# Editing a nanobody against a CRM domain

The starting design is a 112-residue nanobody that meets its target, a CRM domain-containing protein, with all three CDRs and part of its framework. All structures and binding outcomes here come from computation, not measurement.

Starting design: EVQLVESGGGLVQAGGSLRLSCVASGITLSKSLNAWYRQPPGNERDWVATIFLKGTNAADSVKGRFTVSRDNAKNTLYLQMNSLEPEDTATYYCWDSKSQIWGQGTLVTVSS

Target: MLTGKQKRFLRAEAHHLTPIFQVGKGGVNENMITQIKEALEVRELIKVAILQNNNDDKHQVAEDLAAGAGAELVQLIGHTVVLYKESRENKTIKLP

Here is the predicted structure of the unmutated complex.
Amino acid sequence: MLTGKQKRFLRAEAHHLTPIFQVGKGGVNENMITQIKEALEVRELIKVAILQNNNDDKHQVAEDLAAGAGAELVQLIGHTVVLYKESRENKTIKLP
Amino acid sequence: EVQLVESGGGLVQAGGSLRLSCVASGITLSKSLNAWYRQPPGNERDWVATIFLKGTNAADSVKGRFTVSRDNAKNTLYLQMNSLEPEDTATYYCWDSKSQIWGQGTLVTVSS
Repeated sequence: MLTGKQKRFLRAEAHHLTPIFQVGKGGVNENMITQIKEALEVRELIKVAILQNNNDDKHQVAEDLAAGAGAELVQLIGHTVVLYKESRENKTIKLP
Repeated sequence: EVQLVESGGGLVQAGGSLRLSCVASGITLSKSLNAWYRQPPGNERDWVATIFLKGTNAADSVKGRFTVSRDNAKNTLYLQMNSLEPEDTATYYCWDSKSQIWGQGTLVTVSS
């Protein structure tokens, strides 16, 4: 569970990130969750794009990704989601 | 020291194909996430595709045309680009997530 200070720090760190993944018009599925978990284990903080033509509610997509991956939803701006999860083997981010 | 070296760029006519290579040293690509990005002239760097342990994910604009792959024995990341369009003109960069190292890029120019 992240504090307000920790979320502000992560949002600042994520500002310059580019997406590493995109959720298409089919929405969230199990394969995507597996790939997101892998990305979070390597990077801890990632940016995911949501295809603008996606019929799903972007907030629901963001919540589904976070819940499925066991990650914190740091930010949703426009069609971009920022997720955080402390890595087990590749810890790099020092939270305040 | 980690190094990524891209190659395979060049001038190609619309509808053509190119295969880009990214040779890594100082790091084992198969133990990381790797991706291709591109920077069109005068624009910001855009994400193209990412390869995971199981499967890949690609930007909608290149799905069905571009395929990312990795040869673990050669420690090399590939981008197969088919049905190229002038809008694909860009410098293409290889990226490794664990080291956060970028290659120097390889220029692809697609003429009409």

Numbering is sequential along each chain, not by an antibody scheme. The binder's Tyr37, Trp47, Thr50 and Trp95 lie along a target loop running from Thr18 to Gln22. CDR1 and CDR2 meet the target helix bearing Gln35, Glu38, Ala39 and Val42, and CDR3 reaches Arg43 just beyond it.

## Histidine in place of Leu33

The binder's Leu33, in CDR1, rests against target Glu38, Ala39 and Val42. With histidine there, predicted affinity decreases sharply. The mutant cannot be placed reliably, but a polar ring probably suits this largely nonpolar patch poorly.

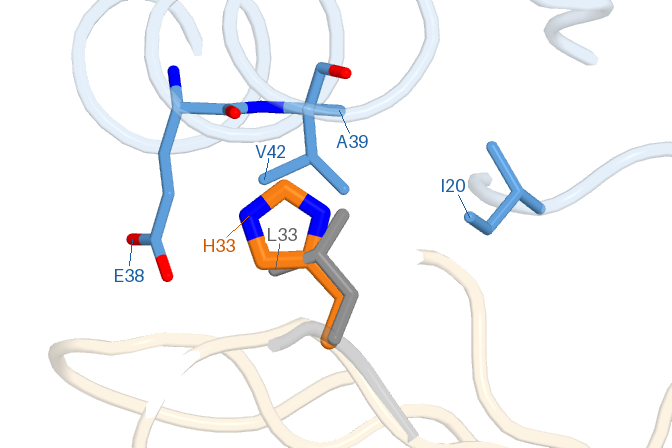
Histidine (orange) in place of Leu33 (gray), overlaid on the earlier pose, with target Ile20, Glu38, Ala39 and Val42 in blue. Only one of the repeated predictions is pictured each time, with dashes for its possible hydrogen bonds; a bond that most other predictions lack is treated as absent in the text.

## Tryptophan in place of Ser32

Ser32, also in CDR1, makes no consistent contact with the target. The tryptophan mutant ranks about the same and is set aside. Its ring reaches target Val42, apparently adding little.

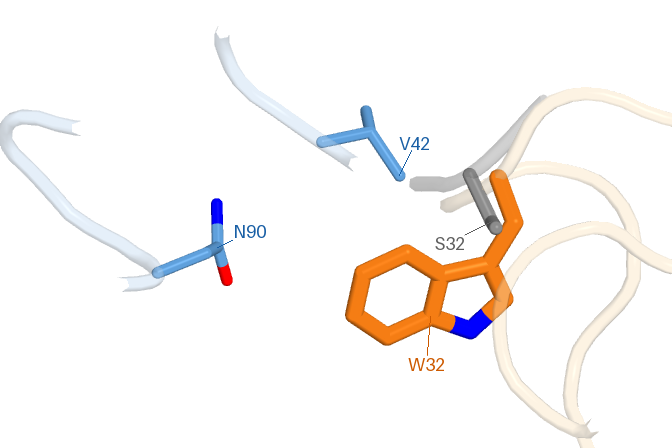
Tryptophan in place of Ser32, with target Val42 and Asn90.

## Arginine in place of Ser32 and Gly55, phenylalanine in place of Leu53

These edits span CDR1 and CDR2. Ser32 has no regular partner, Leu53 leans on target Glu38 and hydrogen-bonds to it through its own backbone, and Gly55 grazes target Gln35. The mutant is far less likely to bind, by the model. No dependable pose emerges, and the edits cannot be judged separately.

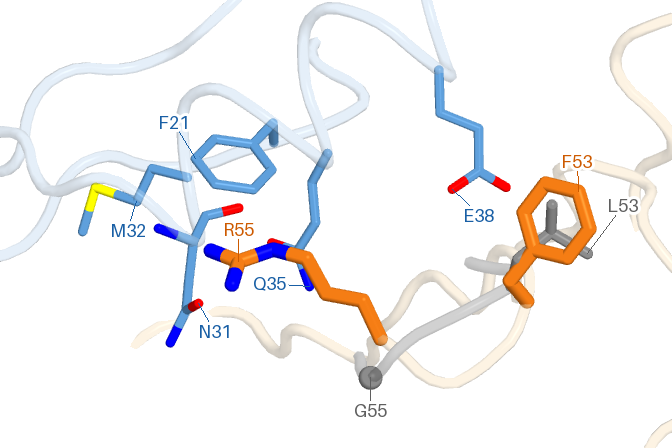
Arginine in place of Gly55 and phenylalanine in place of Leu53, overlaid on the earlier pose, with target Phe21, Gln35 and Glu38.

## Serine in place of Lys54

The backbone of Lys54, in CDR2, hydrogen-bonds to target Gln35. Serine increases predicted affinity, and this mutant becomes the working design.

Ser54 bonds to target Glu38 through both backbone and hydroxyl. The binder's Thr56 and Asn57 gain bonds to target Gln35, and its Asp60 to the backbone of target Lys25. Meanwhile, Tyr37 loses its bond to target Thr18, and Trp47 leaves target Pro19 and Ile20. The short side chain may let CDR2 settle more snugly against the helix.

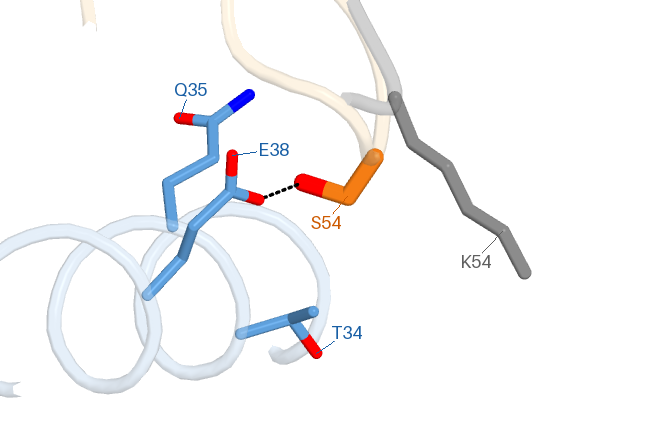
Serine in place of Lys54, with target Thr34, Gln35 and Glu38.

## Leucine in place of Gly55

Gly55 still only brushes target Gln35. Leucine makes a much poorer predicted binder, whose position on the target is uncertain. Both mutants that enlarge this residue fare badly, so CDR2 may need glycine's small size or backbone freedom.

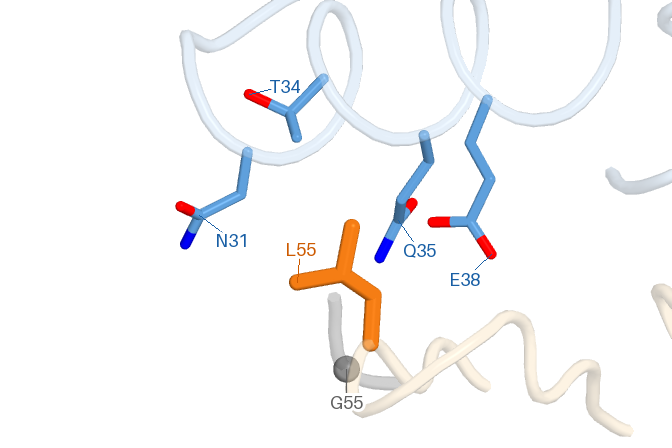
Leucine in place of Gly55, overlaid on the earlier pose, with target Asn31, Thr34, Gln35 and Glu38.

## Isoleucine in place of Asn57

Asn57, in CDR2, hydrogen-bonds to target Gln35 in the working design. Isoleucine is predicted to be helpful and is carried forward.

It nestles against target Phe21, Met32 and Gln35, suggesting that covering nonpolar surface here is worth more than the hydrogen bond. The backbones of binder Gly55 and Thr56 gain bonds to target Gln35 and Asn31, respectively, and Gln100 meets target Leu17. The binder's Leu33, Phe52 and Leu53 stop pressing on Glu38.

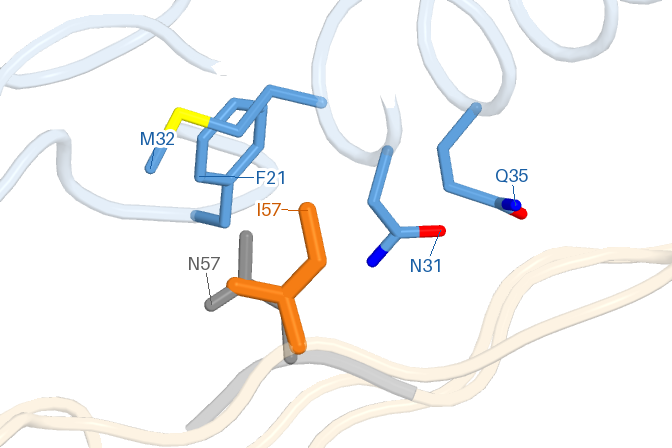
Isoleucine in place of Asn57, with target Phe21, Asn31, Met32 and Gln35.

## Serine in place of Phe52

Phe52, in CDR2, bridges the target's loop and helix, touching Ile20, Phe21 and Gln35. The serine mutant ranks far worse. It has no trustworthy pose, plausibly because a small polar group leaves the ring's space empty.

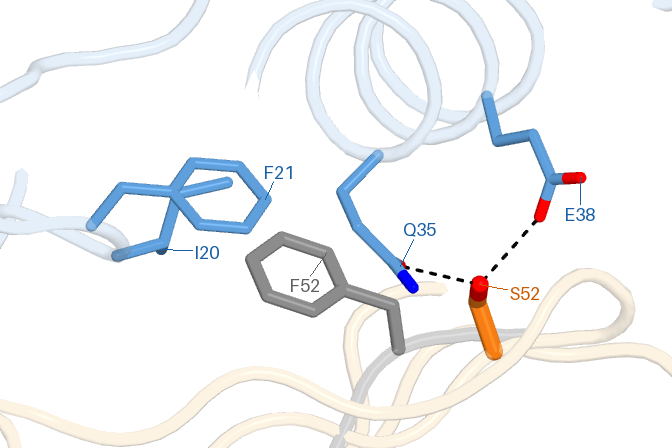
Serine in place of Phe52, with target Ile20, Phe21, Gln35 and Glu38.

## Leucine in place of Phe52

This edit puts an aliphatic side chain where the ring meets target Ile20, Phe21 and Gln35. Predicted affinity decreases steeply, and the binding arrangement is unresolved. Hydrophobicity alone seems insufficient here.

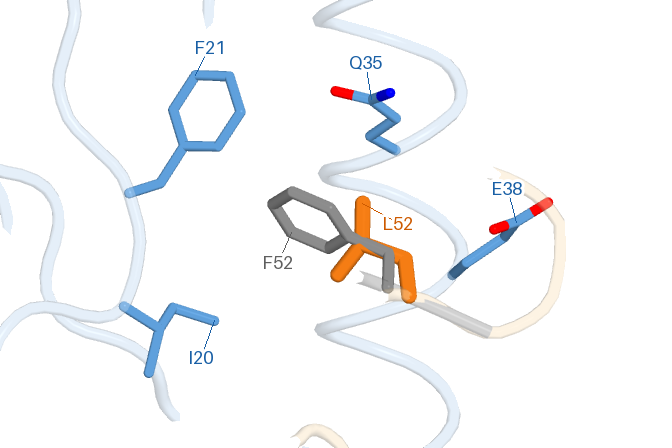
Leucine in place of Phe52, with target Ile20, Phe21, Gln35 and Glu38.

## Alanine in place of Phe52

Alanine trims the same bridging side chain to a methyl group. The edit is predicted to be very harmful. No convincing complex forms in the model, consistent with a need for the ring's broad surface.

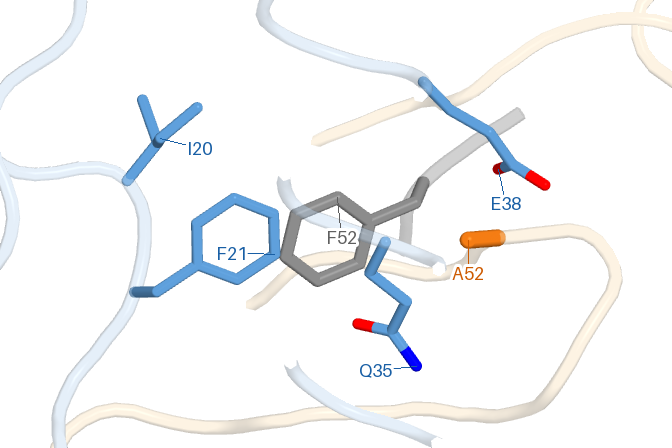
Alanine in place of Phe52, with target Ile20, Phe21, Gln35 and Glu38.

## Asparagine in place of Thr50

Thr50, in CDR2, hydrogen-bonds to the backbone of target Ile20. By the model, the asparagine mutant is much less likely to bind, and its placement is unreliable. An amide can also form hydrogen bonds, but may be too long to fit this close to the target backbone.

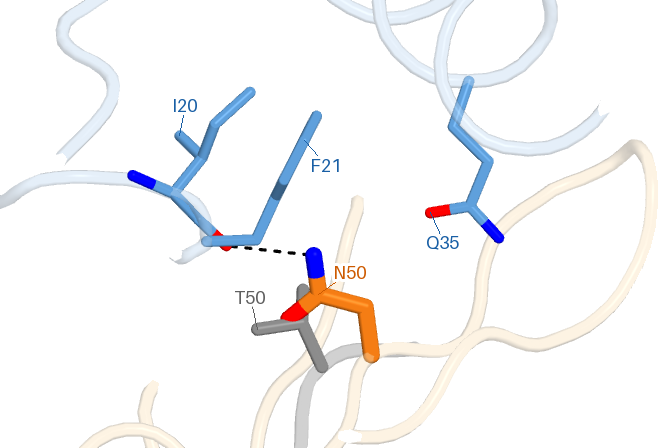
Asparagine in place of Thr50, with target Ile20, Phe21 and Gln35.

## Tyrosine in place of Phe52

Tyrosine adds a hydroxyl to the ring that touches target Ile20, Phe21 and Gln35. The result is a far poorer predicted binder, so Phe52 stays. There is no firm pose to inspect, but the hydroxyl may be crowded or buried without a partner.

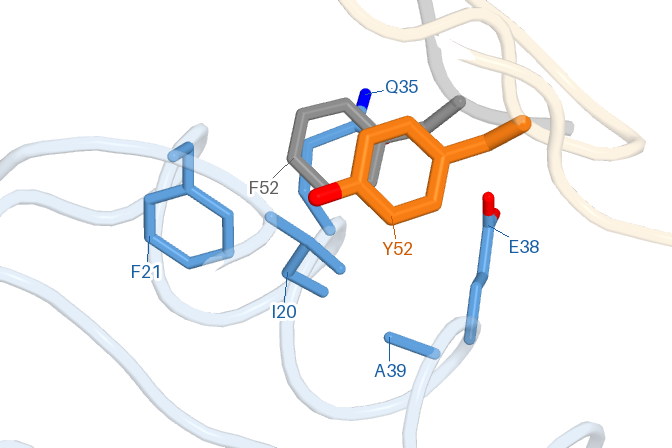
Tyrosine in place of Phe52, with target Ile20, Phe21, Gln35, Glu38 and Ala39.

## Glutamate in place of Gln100

Gln100, in CDR3, lies against target Leu17 and hydrogen-bonds to the backbone of target Thr18. Glutamate ranks better and joins the working design. It keeps the backbone bond and also engages the Thr18 side chain. A carboxylate is a strong hydrogen-bond acceptor, which probably suits the donors on this loop.

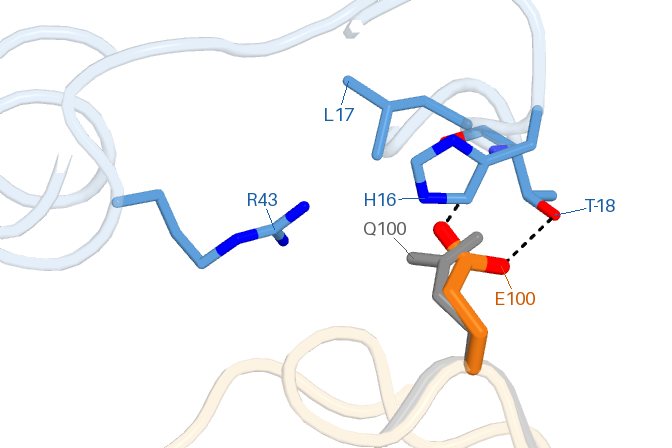
Glutamate in place of Gln100, with target His16, Leu17, Thr18 and Arg43.

## Glutamate in place of Ser99

The neighboring Ser99 has no lasting contact with the target. Predicted affinity is essentially unchanged with glutamate, and serine stays. The new side chain finds no partner either, suggesting that negative charge in CDR3 helps only where it meets the target.

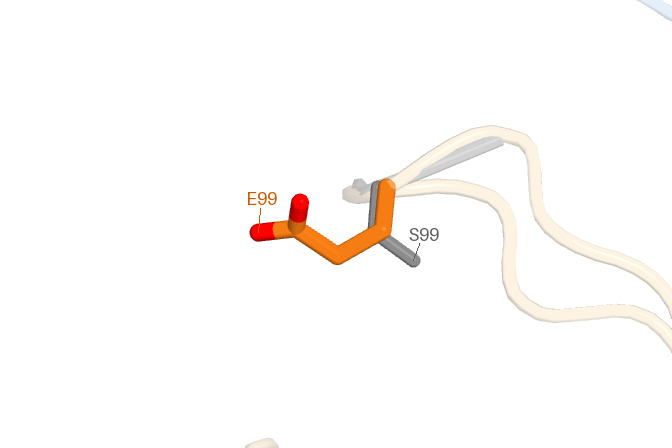
Glutamate in place of Ser99, with no target residue near enough to draw.

## Valine in place of Leu33, proline in place of Leu53, leucine in place of Ser97

Each CDR receives an edit. Leu33 touches target Ala39, Leu53 skims target Glu38 and Val42, and Ser97 hydrogen-bonds to target Arg43. Together the edits increase predicted affinity, and all are kept.

Val33 still meets Ala39, Pro53 rests on Glu38, and Leu97 fits among target Ile20, Ala39, Val42 and Arg43. The binder's Lys98 now reaches Val42, while its Glu100 lies along Arg43 and forms a salt bridge, giving up its bond to the Thr18 backbone. The backbone bonds from Gly55 and Thr56 to target Gln35 and Asn31 also disappear. Leucine may fill a hydrophobic hollow while proline stiffens CDR2, but no mutant isolates any of these edits.

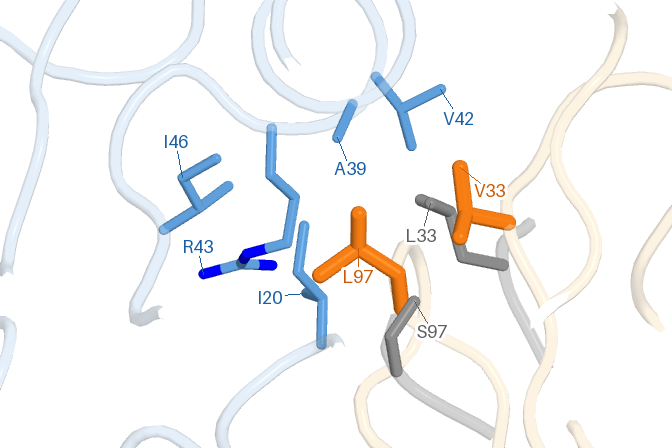
Leucine in place of Ser97 and valine in place of Leu33, with target Ile20, Ala39, Val42, Arg43 and Ile46.

## Serine in place of Thr50

This edit removes a methyl group from the residue bonded to the backbone of target Ile20. It is predicted to be harmless but brings no gain, so threonine remains. Serine makes the same bond, implying that the hydroxyl matters more than the methyl.

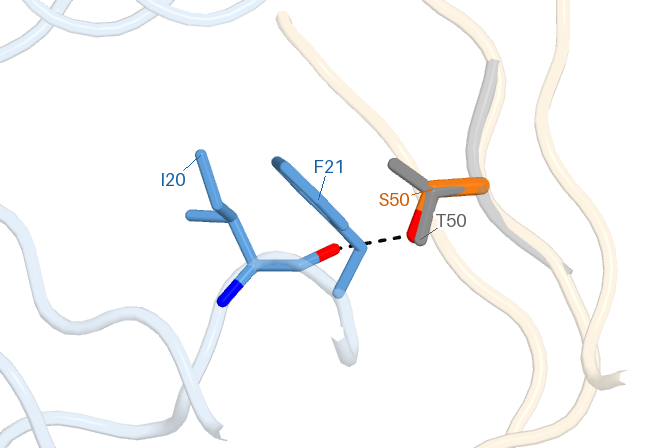
Serine in place of Thr50, with target Ile20 and Phe21.

## Methionine in place of Lys31

Lys31, in CDR1, makes only glancing contact with target Val42. The methionine mutant ranks about level with the working design and is not adopted. Its contact is just as faint, so this position seems peripheral.

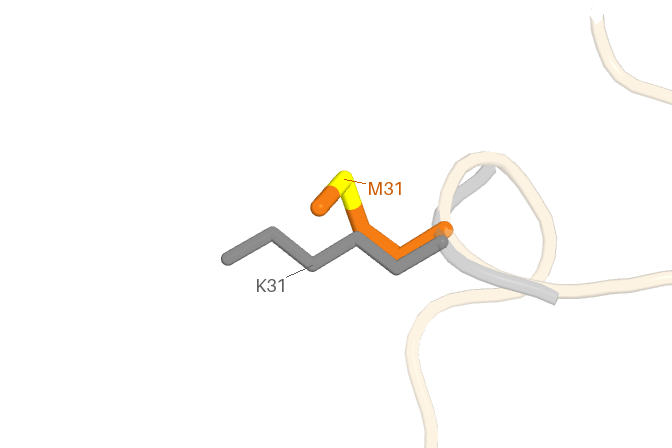
Methionine in place of Lys31, with no target residue near enough to draw.

## Glycine in place of Thr50

Glycine removes the side chain that reaches the backbone of target Ile20. Predicted affinity decreases, and Thr50 is retained. Gly50 has no stable contact and Ile57 slips off target Gln35, although the binder's Trp47 picks up a bond to the Ile20 backbone. Taken with the serine and asparagine mutants, this suggests a need for a short side chain bearing a hydroxyl.

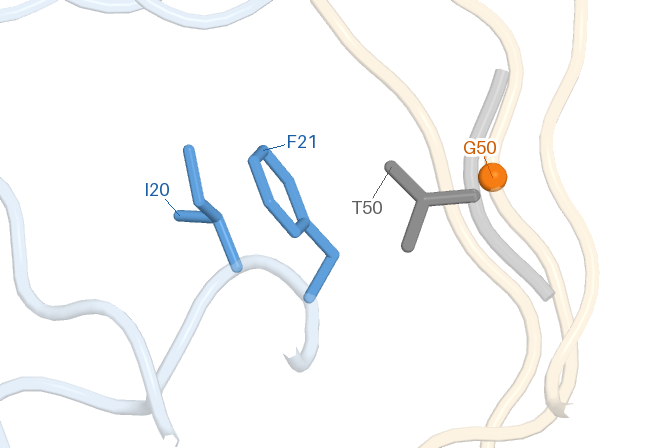
Glycine in place of Thr50, with target Ile20 and Phe21.

## The resulting design

The best design carries Val33, Pro53, Ser54, Ile57, Leu97 and Glu100. It is a far better predicted binder than the starting design, and its interface is modelled with confidence.

Final sequence: EVQLVESGGGLVQAGGSLRLSCVASGITLSKSVNAWYRQPPGNERDWVATIFPSGTIAADSVKGRFTVSRDNAKNTLYLQMNSLEPEDTATYYCWDLKSEIWGQGTLVTVSS

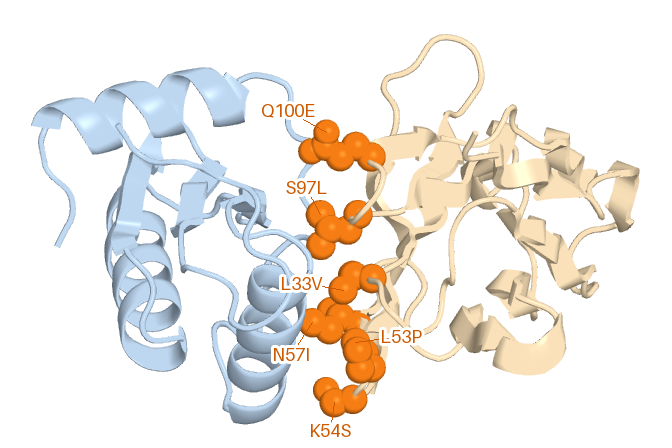
The whole final complex, with the target pale blue, the binder pale orange and the side chains that differ from the start as orange spheres.

## What this target wants

The predictions favor a hydrophobic center. The binder's Phe52 and Ile57 cover target Phe21 and Gln35, while its Val33 and Leu97 occupy the patch around target Ile20, Ala39 and Val42. The binder's Tyr37, Trp47, Trp95 and Trp102 line the target loop, though no edit tests them.

Around that center, the model prefers well-placed polar groups: threonine or serine at binder position 50 for the Ile20 backbone, serine at 54 for target Glu38, and glutamate at 100, which in the final design pairs with target His16 and Arg43.

The predictions argue against histidine at binder position 33, bulk at 55, asparagine or glycine at 50, and every replacement tried for Phe52, even tyrosine. The single edits at 31, 32 and 99, on the binder's rim, make little predicted difference.